# Side-chain swaps in an antibody Fv directed at a DUF427 protein

The target is a DUF427 domain-containing protein from Actinomycetota: MVEAAFNGHVIARSGDILIVEGNHYFPPADVEARFLKRSWLKTLCPWKGIASYYTIEVSGATGRNAAWTYRHPSPLARRIKNHVAFSGDVRVVEV

The starting binder pairs heavy-chain (HC) and light-chain (LC) variable domains: VH: EVQLVQSGAEVKKPGSSVKVSCKASGGTFSNSYISWVRQAPGQGLEWMGAIIVIVDKTNYAQKFQGRVTITADESTSTAYMELSSLRSEDTAVYYCARFNIMEPMTFYWGQGTLVTVSS VL: NFMLTQPHSVSESPGKTVTISCTRSSGSIEYDYVQWYQQRPGSAPTTVIYEDDKRPSGVPDRFSGSIDSSSNSASLTISGLKTEDEADYYCQSLEFFSLDMIFGGGTKLTVL

Co-folded model of the target and the binder:
């Protein structure tokens, strides 16, 4: 079981994590979507595709662009489609 | 339309090396996942390794680790597979297969290159 | 890595329907796209199904692909069999973590 926490709040919890390039990818059903606001920021991973970002907002704290997902990944990265990963501003720990 | 044209047939002695080329035309070469797959006479398809060109990342099947080297030259849109320390068991048709990593996973295959290893 | 297991051979009469199975040994068949290739003697493989159930342009609609999660398998179905369908057929997936191509052992289809 892995938890992601920001500003003292658990924003994702899952036993079905995928680890890719050191990042923990949470299934979308295991993420508290109410804390994630869509960002217009996009980045390109050469083999995974275009990442779409979220800003995390929890109890007055803001983690700008601190989460990302691949909505339309390369077929090479199909397994992480719509999974959410978090930047180092988010604490990710086994519990 | 993507086309893959491979180098011609080769006859090699045991202990030598062979380098097979695979020239791609059509599409954006840097977006290629290119695999090398061989087929011994009367046998099935055997994966040897692959390269993701844009990140220059190679993976090799454990059976061939240490004997196979896969490279790509973007300036000529050509991938290469080199197999060293050849044995008679390496006699096979060698294929390249490619898909564009930014598009659906539809593989296109080269025509094949027969490599015969005989003493 | 997982393995893909196919029957060694199948046969059926012209005009009938044949199904070739491709069973995955570990992890869900749904995790990774399945491709199907046709290979006639002396020729390179050609794609007849990609991404589980899609046909490339030029492949007759009597070729279809499907996934069955309960048996953890993929299937290639060829209806209205023609003698020209006599070939070897391979399933293939790409393993997500290693990005290795995994091939089934191949199935020889005989049209009697």
């Amino acid at each position: 079981m892995v938890e992601a926490a920001f500003n003292g709040h658990v924003i994702a919890r899952s036993g079905d994590i995928l680890i890719v390039e050191g990042n923990h990818y949470f299934p979308p059903a295991d993420v508290e979507a109410r804390f994630l606001k869509r960002s217009w920021l996009k980045t390109l991973c050469p083999w995974k595709g275009i990442a779409s970002y979220y800003t995390i907002e929890v109890s007055g704290a803001t983690g700008r662009n601190a989460a990302w997902t691949y909505r339309h990944p390369s077929p090479l990265a199909r397994r992480i489609k719509n999974h959410v990963a978090f930047s180092g501003d988010v604490r990710v720990v086994e519990v | 339309e993507v086309q893959l044209v491979q180098s011609g047939a080769e006859v090699k002695k045991p202990g030598s090396s062979v380098k097979v080329s695979c020239k791609a035309s059509g599409g954006t070469f840097s977006n290629s996942y290119i695999s090398w797959v061989r087929q011994a006479p009367g046998q099935g398809l055997e994966w040897m390794g692959a390269i993701i060109v844009i990140v220059d990342k190679t993976n090799y099947a454990q059976k061939f680790q240490g004997r196979v080297t896969i490279t790509a030259d973007e300036s000529t849109s050509t991938a290469y597979m080199e197999l060293s320390s050849l044995r008679s068991e390496d006699t096979a048709v060698y294929y390249c297969a490619r898909f564009n990593i930014m598009e659906p996973m539809t593989f296109y295959w080269g025509q094949g290159t027969l490599v015969t290893v005989s003493s | 890595n997982f393995m893909l297991t196919q029957p060694h051979s199948v046969s059926e009469s012209p005009g009938k329907t044949v199904t070739i199975s491709c069973t995955r040994s570990s992890g869900s068949i749904e995790y990774d796209y399945v491709q199907w290739y046709q290979q006639r003697p002396g020729s390179a493989p050609t794609t007849v199904i990609y991404e589980d159930d899609k046909r490339p342009s030029g492949v007759p609609d009597r070729f279809s692909g499907s996934i069955d999660s309960s048996s953890n398998s993929a299937s290639l179905t060829i209806s209205g069999l023609k003698t020209e369908d006599e070939a070897d057929y391979y399933c293939q997936s790409l393993e997500f973590f290693s990005l290795d191509m995994i091939f089934g052992g191949g199935t020889k289809l005989t049209v009697l």

The site centres on a target loop running from Ser74 to Ile80, where nonpolar Pro75 and Leu76 lie near positively charged Arg78 and Arg79. Target Pro46 and Trp47, on a second loop, and Leu18 and Val20, on a strand, extend the nonpolar surface. Numbering is sequential along each chain and follows no antibody scheme.

Each round makes one swap in the working design, the best variant so far. All structures and binding outcomes here are computed predictions, not experimental measurements.

## HC p.Ile52Leu

HC Ile52, in CDR-H2, rests against target Leu76. The swap to leucine is a predicted regression from the starting design and is set aside. The variant cannot be placed reliably on the target, so any role for the altered branching is conjecture.

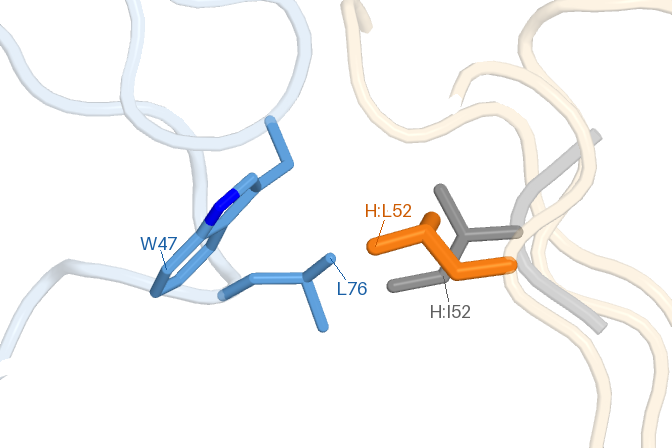
HC p.Ile52Leu near target Trp47 and Leu76, with the old side chain gray, the new one orange and target residues blue. Here and below, any dashes link polar atoms that lie close in one sampled model; the text goes by what most predictions agree on, which may be fewer bonds.

## LC p.Asp32Glu

LC Asp32, in CDR-L1, grazes target Arg78 and Arg79. With glutamate, the modelled complex is likely tighter, and this variant becomes the working design. Glu32 still only brushes the arginines, but LC Phe96 gains contacts with target Trp47 and Leu76. The extra methylene may position the negative charge better or help the neighbouring loop settle.

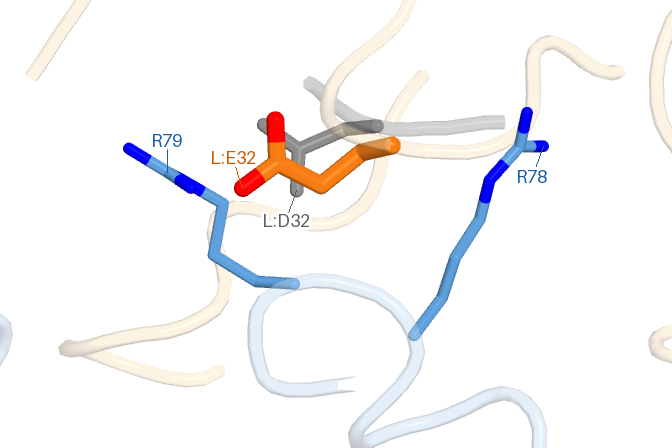
LC p.Asp32Glu beside target Arg78 and Arg79.

## HC p.Glu103Tyr

HC Glu103, in CDR-H3, scarcely reaches target Pro75. The binder with tyrosine is predicted to be comparable to the working design, which is retained. Tyr103 is equally peripheral, so its ring probably finds little surface to bury.

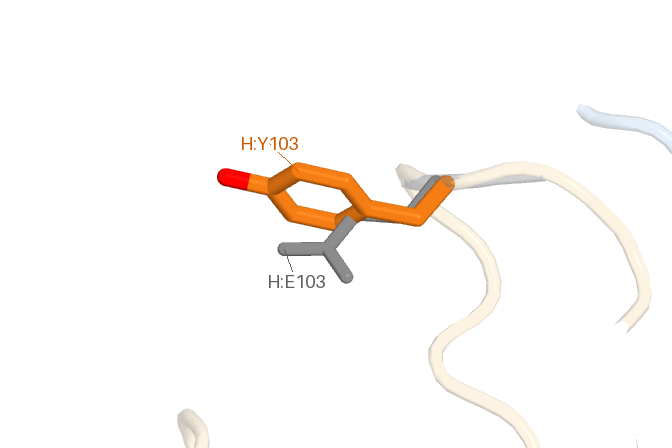
HC p.Glu103Tyr, with no target residue near enough to draw.

## LC p.Glu30Tyr

LC Glu30, in CDR-L1, makes a backbone hydrogen bond with target Arg78. Tyrosine brings a large computed regression and is discarded. No dependable pose emerges. Since tyrosine offers the same backbone, the difficulty may lie in accommodating its bulky ring.

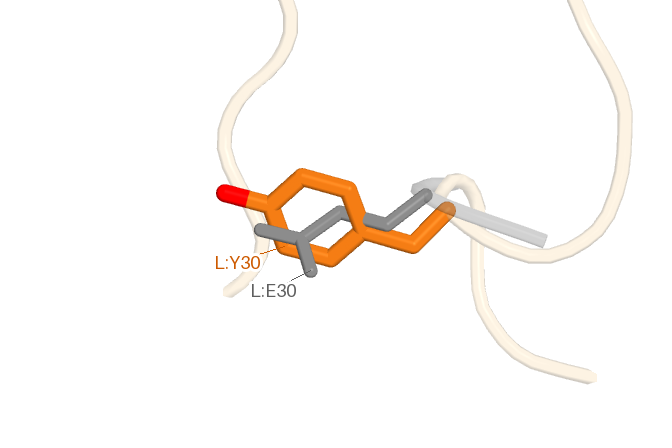
LC p.Glu30Tyr, with no target residue within drawing range.

## HC p.Met105Trp

HC Met105, in CDR-H3, lies against target Pro75 and Leu76 in the working design. The complex bearing tryptophan is expected to be far looser, so methionine stays. The binding geometry is uncertain, but a rigid indole plausibly overfills a space that suits a slender, flexible chain.

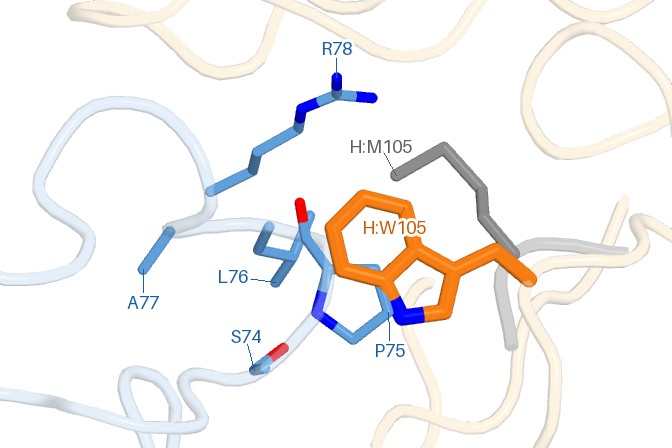
HC p.Met105Trp, overlaid on the working design's pose, with target Ser74 through Arg78.

## LC p.Glu30Lys

This swap reverses the charge of LC Glu30, the backbone hydrogen-bond partner of target Arg78. The binder with lysine is a stronger predicted hit and becomes the working design. Lys30 only skims Arg78 in this model, and the contacts do not explain the gain.

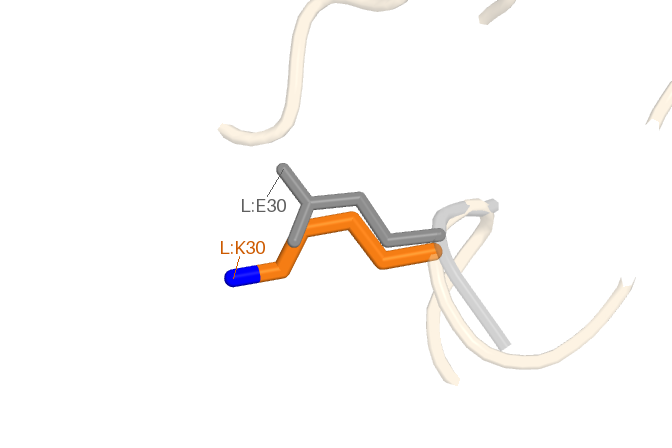
LC p.Glu30Lys, with no target residue close enough to show.

## HC p.Phe99Leu

HC Phe99, in CDR-H3, covers target Pro75 and Leu76. Leucine marks a large predicted regression from the working design and is dropped. The variant has no trustworthy pose; a smaller aliphatic group may be unable to replace the ring's broad packing face.

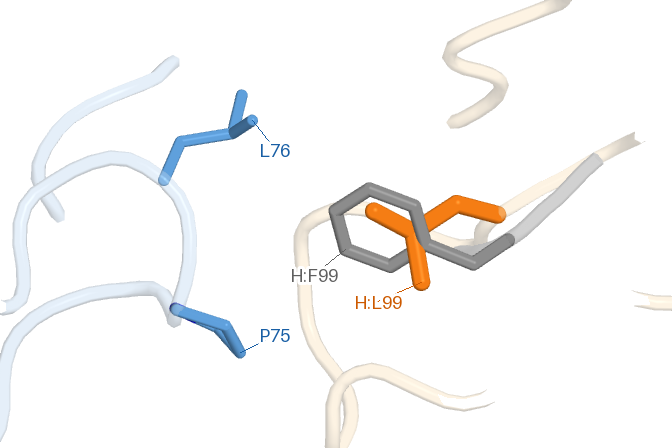
HC p.Phe99Leu, overlaid on the working design's pose, with target Pro75 and Leu76.

## HC p.Ile101Phe

HC Ile101, in CDR-H3, contacts target Trp47 and Leu76 and forms a backbone hydrogen bond with target Ser74. With phenylalanine, the modelled complex is likely much looser, and isoleucine remains. Placement on the target is unresolved, although the ring may be too large to sit between the two target loops.

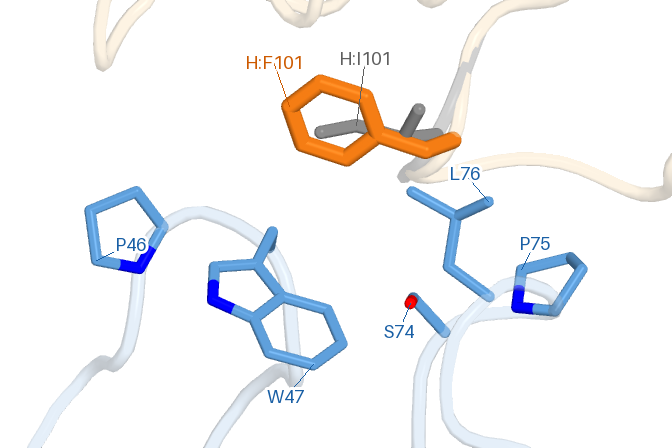
HC p.Ile101Phe among target Pro46, Trp47, Ser74, Pro75 and Leu76.

## LC p.Glu32Gln

LC Glu32 sits at the fringe of target Arg78 and Arg79. The binder with glutamine is a weaker predicted hit, so glutamate is kept. Gln32 lightly touches both arginines and target Leu76. LC Phe96 trades target Ala77 for Leu18, which LC Phe97 no longer contacts. Because glutamine preserves length while removing charge, attraction to the arginines probably matters even without a salt bridge.

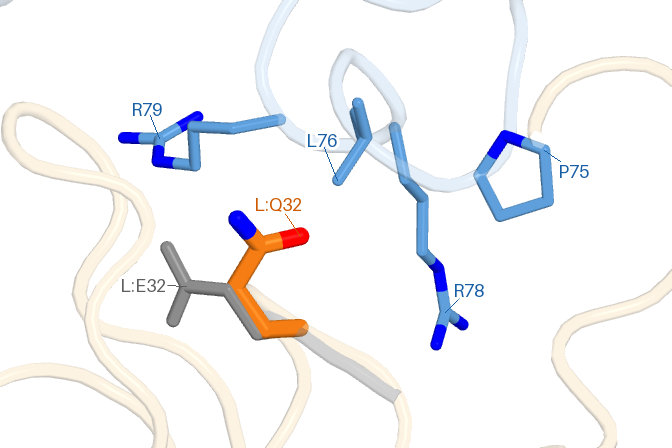
LC p.Glu32Gln with target Pro75, Leu76, Arg78 and Arg79.

## HC p.Glu103Ile

HC Glu103 has only marginal contact with target Pro75. Isoleucine produces a large computed regression and is not adopted. Its contact is just as marginal, leaving the loss unexplained. As tyrosine is tolerated here, β-branching that disturbs CDR-H3 seems a likelier cause than loss of charge.

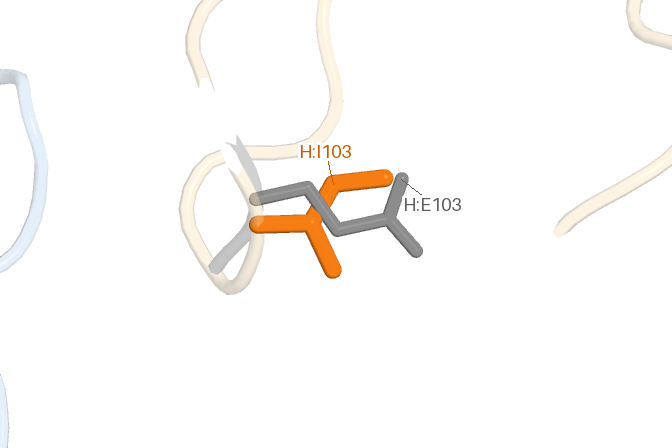
HC p.Glu103Ile, with no target residue near enough to appear.

## LC p.Leu94Ile

LC Leu94, in CDR-L3, presses against target Leu76. The complex bearing isoleucine is predicted to be far tighter, and the swap enters the working design. Ile94 has the same single partner. Moving the branch toward the backbone may improve the fit or steady the loop, though the contacts cannot establish either.

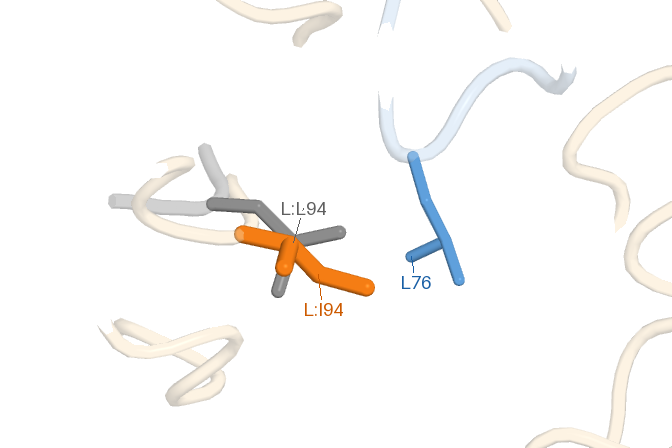
LC p.Leu94Ile beside target Leu76.

## HC p.Phe99Tyr

The ring of HC Phe99 spans target Pro75 and Leu76. With tyrosine, the binder is expected to be weaker than the working design, which stands. Tyr99 keeps Leu76 but loses Pro75, and HC Ile101 loses its hydrogen bond to target Ser74. Making room for the polar hydroxyl may shift CDR-H3.

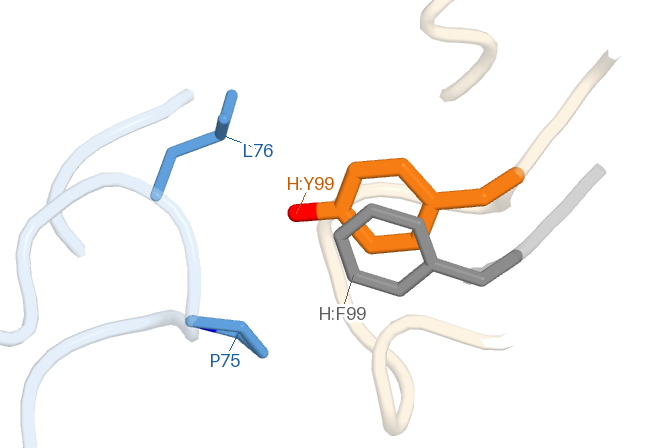
HC p.Phe99Tyr with target Pro75 and Leu76.

## HC p.Met105Ile

HC Met105 also meets target Pro75 and Leu76. Isoleucine is a predicted regression and is left behind. Ile105 reaches only Pro75, while HC Tyr33, Val55 and Phe99 lose target Leu76, Pro46 and Pro75, respectively. HC Ile101 and Met102 pick up target Pro46, suggesting that the shorter, branched side chain reseats the heavy chain less favorably.

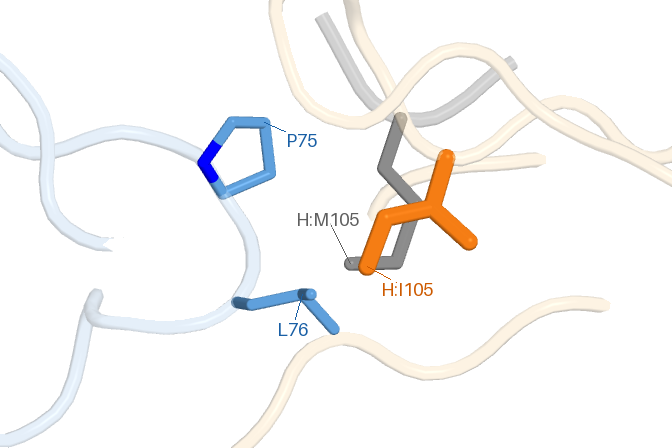
HC p.Met105Ile with target Pro75 and Leu76.

## LC p.Tyr33Arg

LC Tyr33, in CDR-L1, leans on target Pro75 and Arg78. The modelled complex with arginine is likely looser, so tyrosine stays. Arg33 still contacts Arg78, bringing like charges together, and the salt bridge from LC Asp52 to Arg78 disappears. HC Ile101 loses its bond to target Ser74, and HC Met105 loses target Leu76. Repulsion and these losses apparently outweigh a new salt bridge between LC Glu32 and target Arg79.

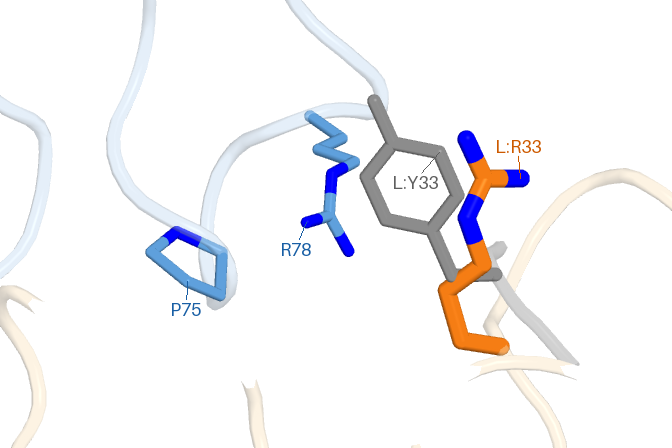
LC p.Tyr33Arg beside target Pro75 and Arg78.

## HC p.Ile101Leu

HC Ile101 bridges target Trp47 and Leu76, with a backbone hydrogen bond to target Ser74. The binder with leucine is a comparable predicted hit, and the working design is unchanged. Leu101 gives up Trp47 but preserves the other two interactions, which suggests that a medium aliphatic side chain suffices.

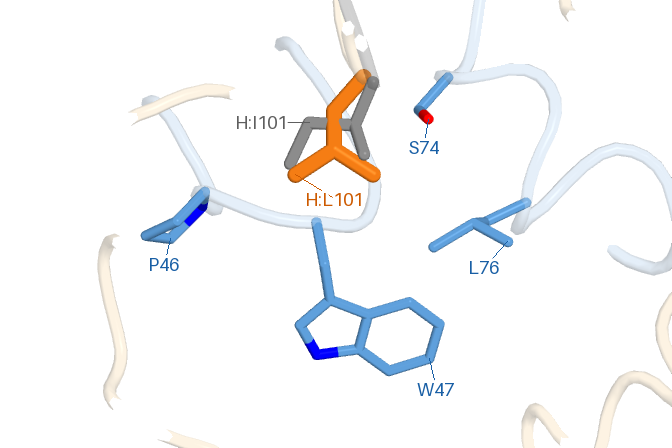
HC p.Ile101Leu among target Pro46, Trp47, Ser74 and Leu76.

## LC p.Phe96Leu

LC Phe96, in CDR-L3, nestles among target Val20, Trp47, Ala77, Arg79 and Ile80. Leucine is a computed step back from the working design and is not kept. Leu96 no longer reaches Ala77 or Ile80, probably because it fills less of this space than the ring does.

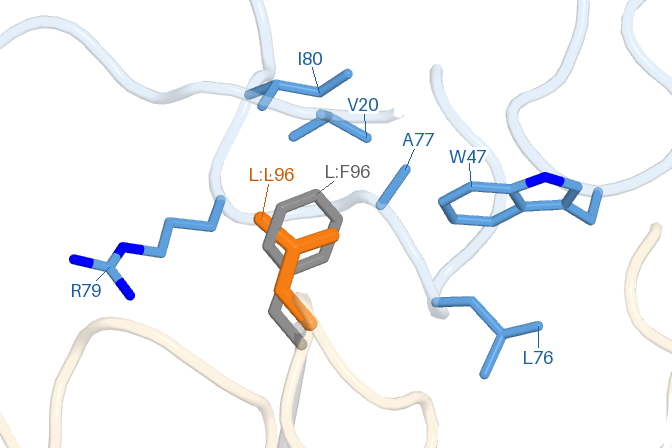
LC p.Phe96Leu with target Val20, Trp47, Leu76, Ala77, Arg79 and Ile80.

## LC p.Lys30Glu

In the current working design, LC Lys30 makes a backbone hydrogen bond with target Arg78. With glutamate restored, the modelled complex is likely no different in strength, and lysine is retained. Glu30 makes the same bond. The earlier advantage of lysine may therefore depend on its surroundings, and it does not establish a charge preference.

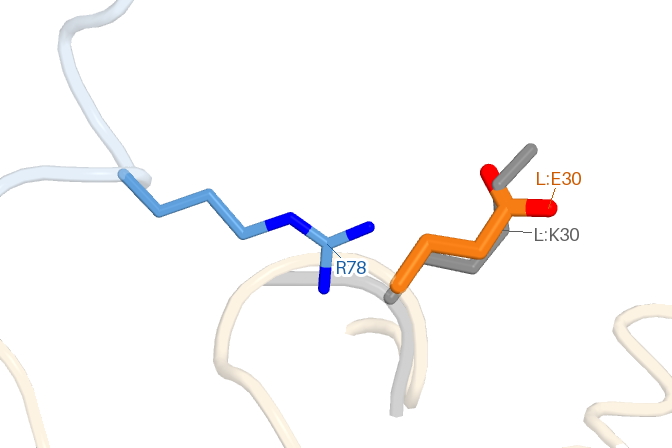
LC p.Lys30Glu beside target Arg78.

## LC p.Glu30Lys, p.Asp32Glu and p.Leu94Ile together

The best design overall carries these three light-chain swaps and is predicted to bind far better than the start, with a confidently modelled interface.

Its sequence is: VH: EVQLVQSGAEVKKPGSSVKVSCKASGGTFSNSYISWVRQAPGQGLEWMGAIIVIVDKTNYAQKFQGRVTITADESTSTAYMELSSLRSEDTAVYYCARFNIMEPMTFYWGQGTLVTVSS VL: NFMLTQPHSVSESPGKTVTISCTRSSGSIKYEYVQWYQQRPGSAPTTVIYEDDKRPSGVPDRFSGSIDSSSNSASLTISGLKTEDEADYYCQSIEFFSLDMIFGGGTKLTVL

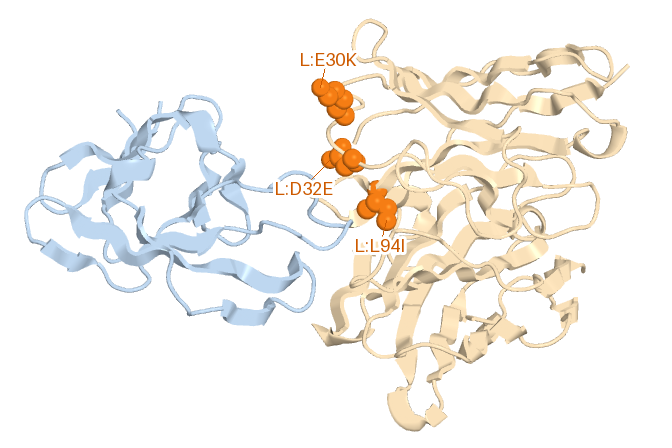
The whole final complex, with the target pale blue, the binder pale orange and side chains that differ from the start as orange spheres.

The predictions favor a closely fitted nonpolar enclosure around target Pro75 and Leu76. It draws on phenylalanine at HC 99, flexible methionine at HC 105, isoleucine or leucine at HC 101, and isoleucine at LC 94, which gives the largest predicted gain. Isoleucine is also preferred to leucine at HC 52, and phenylalanine at LC 96 extends the packing toward target Val20 and Ile80. HC Tyr33, Ile54 and Val55, and LC Tyr31 and Leu99, add contacts whose side-chain requirements remain untested.

Near target Arg78 and Arg79, the models favor tyrosine at LC 33 and glutamate at LC 32, with LC Asp52 supplying a salt bridge. LC 30 accepts a flexible side chain of either charge in the final design.

The predictions argue against aromatic bulk at HC 101, HC 105 or LC 30, and against isoleucine at HC 103 or HC 105. They also disfavor shrinking HC Phe99 or LC Phe96, adding a hydroxyl to HC Phe99, and placing arginine at LC 33 directly against target Arg78.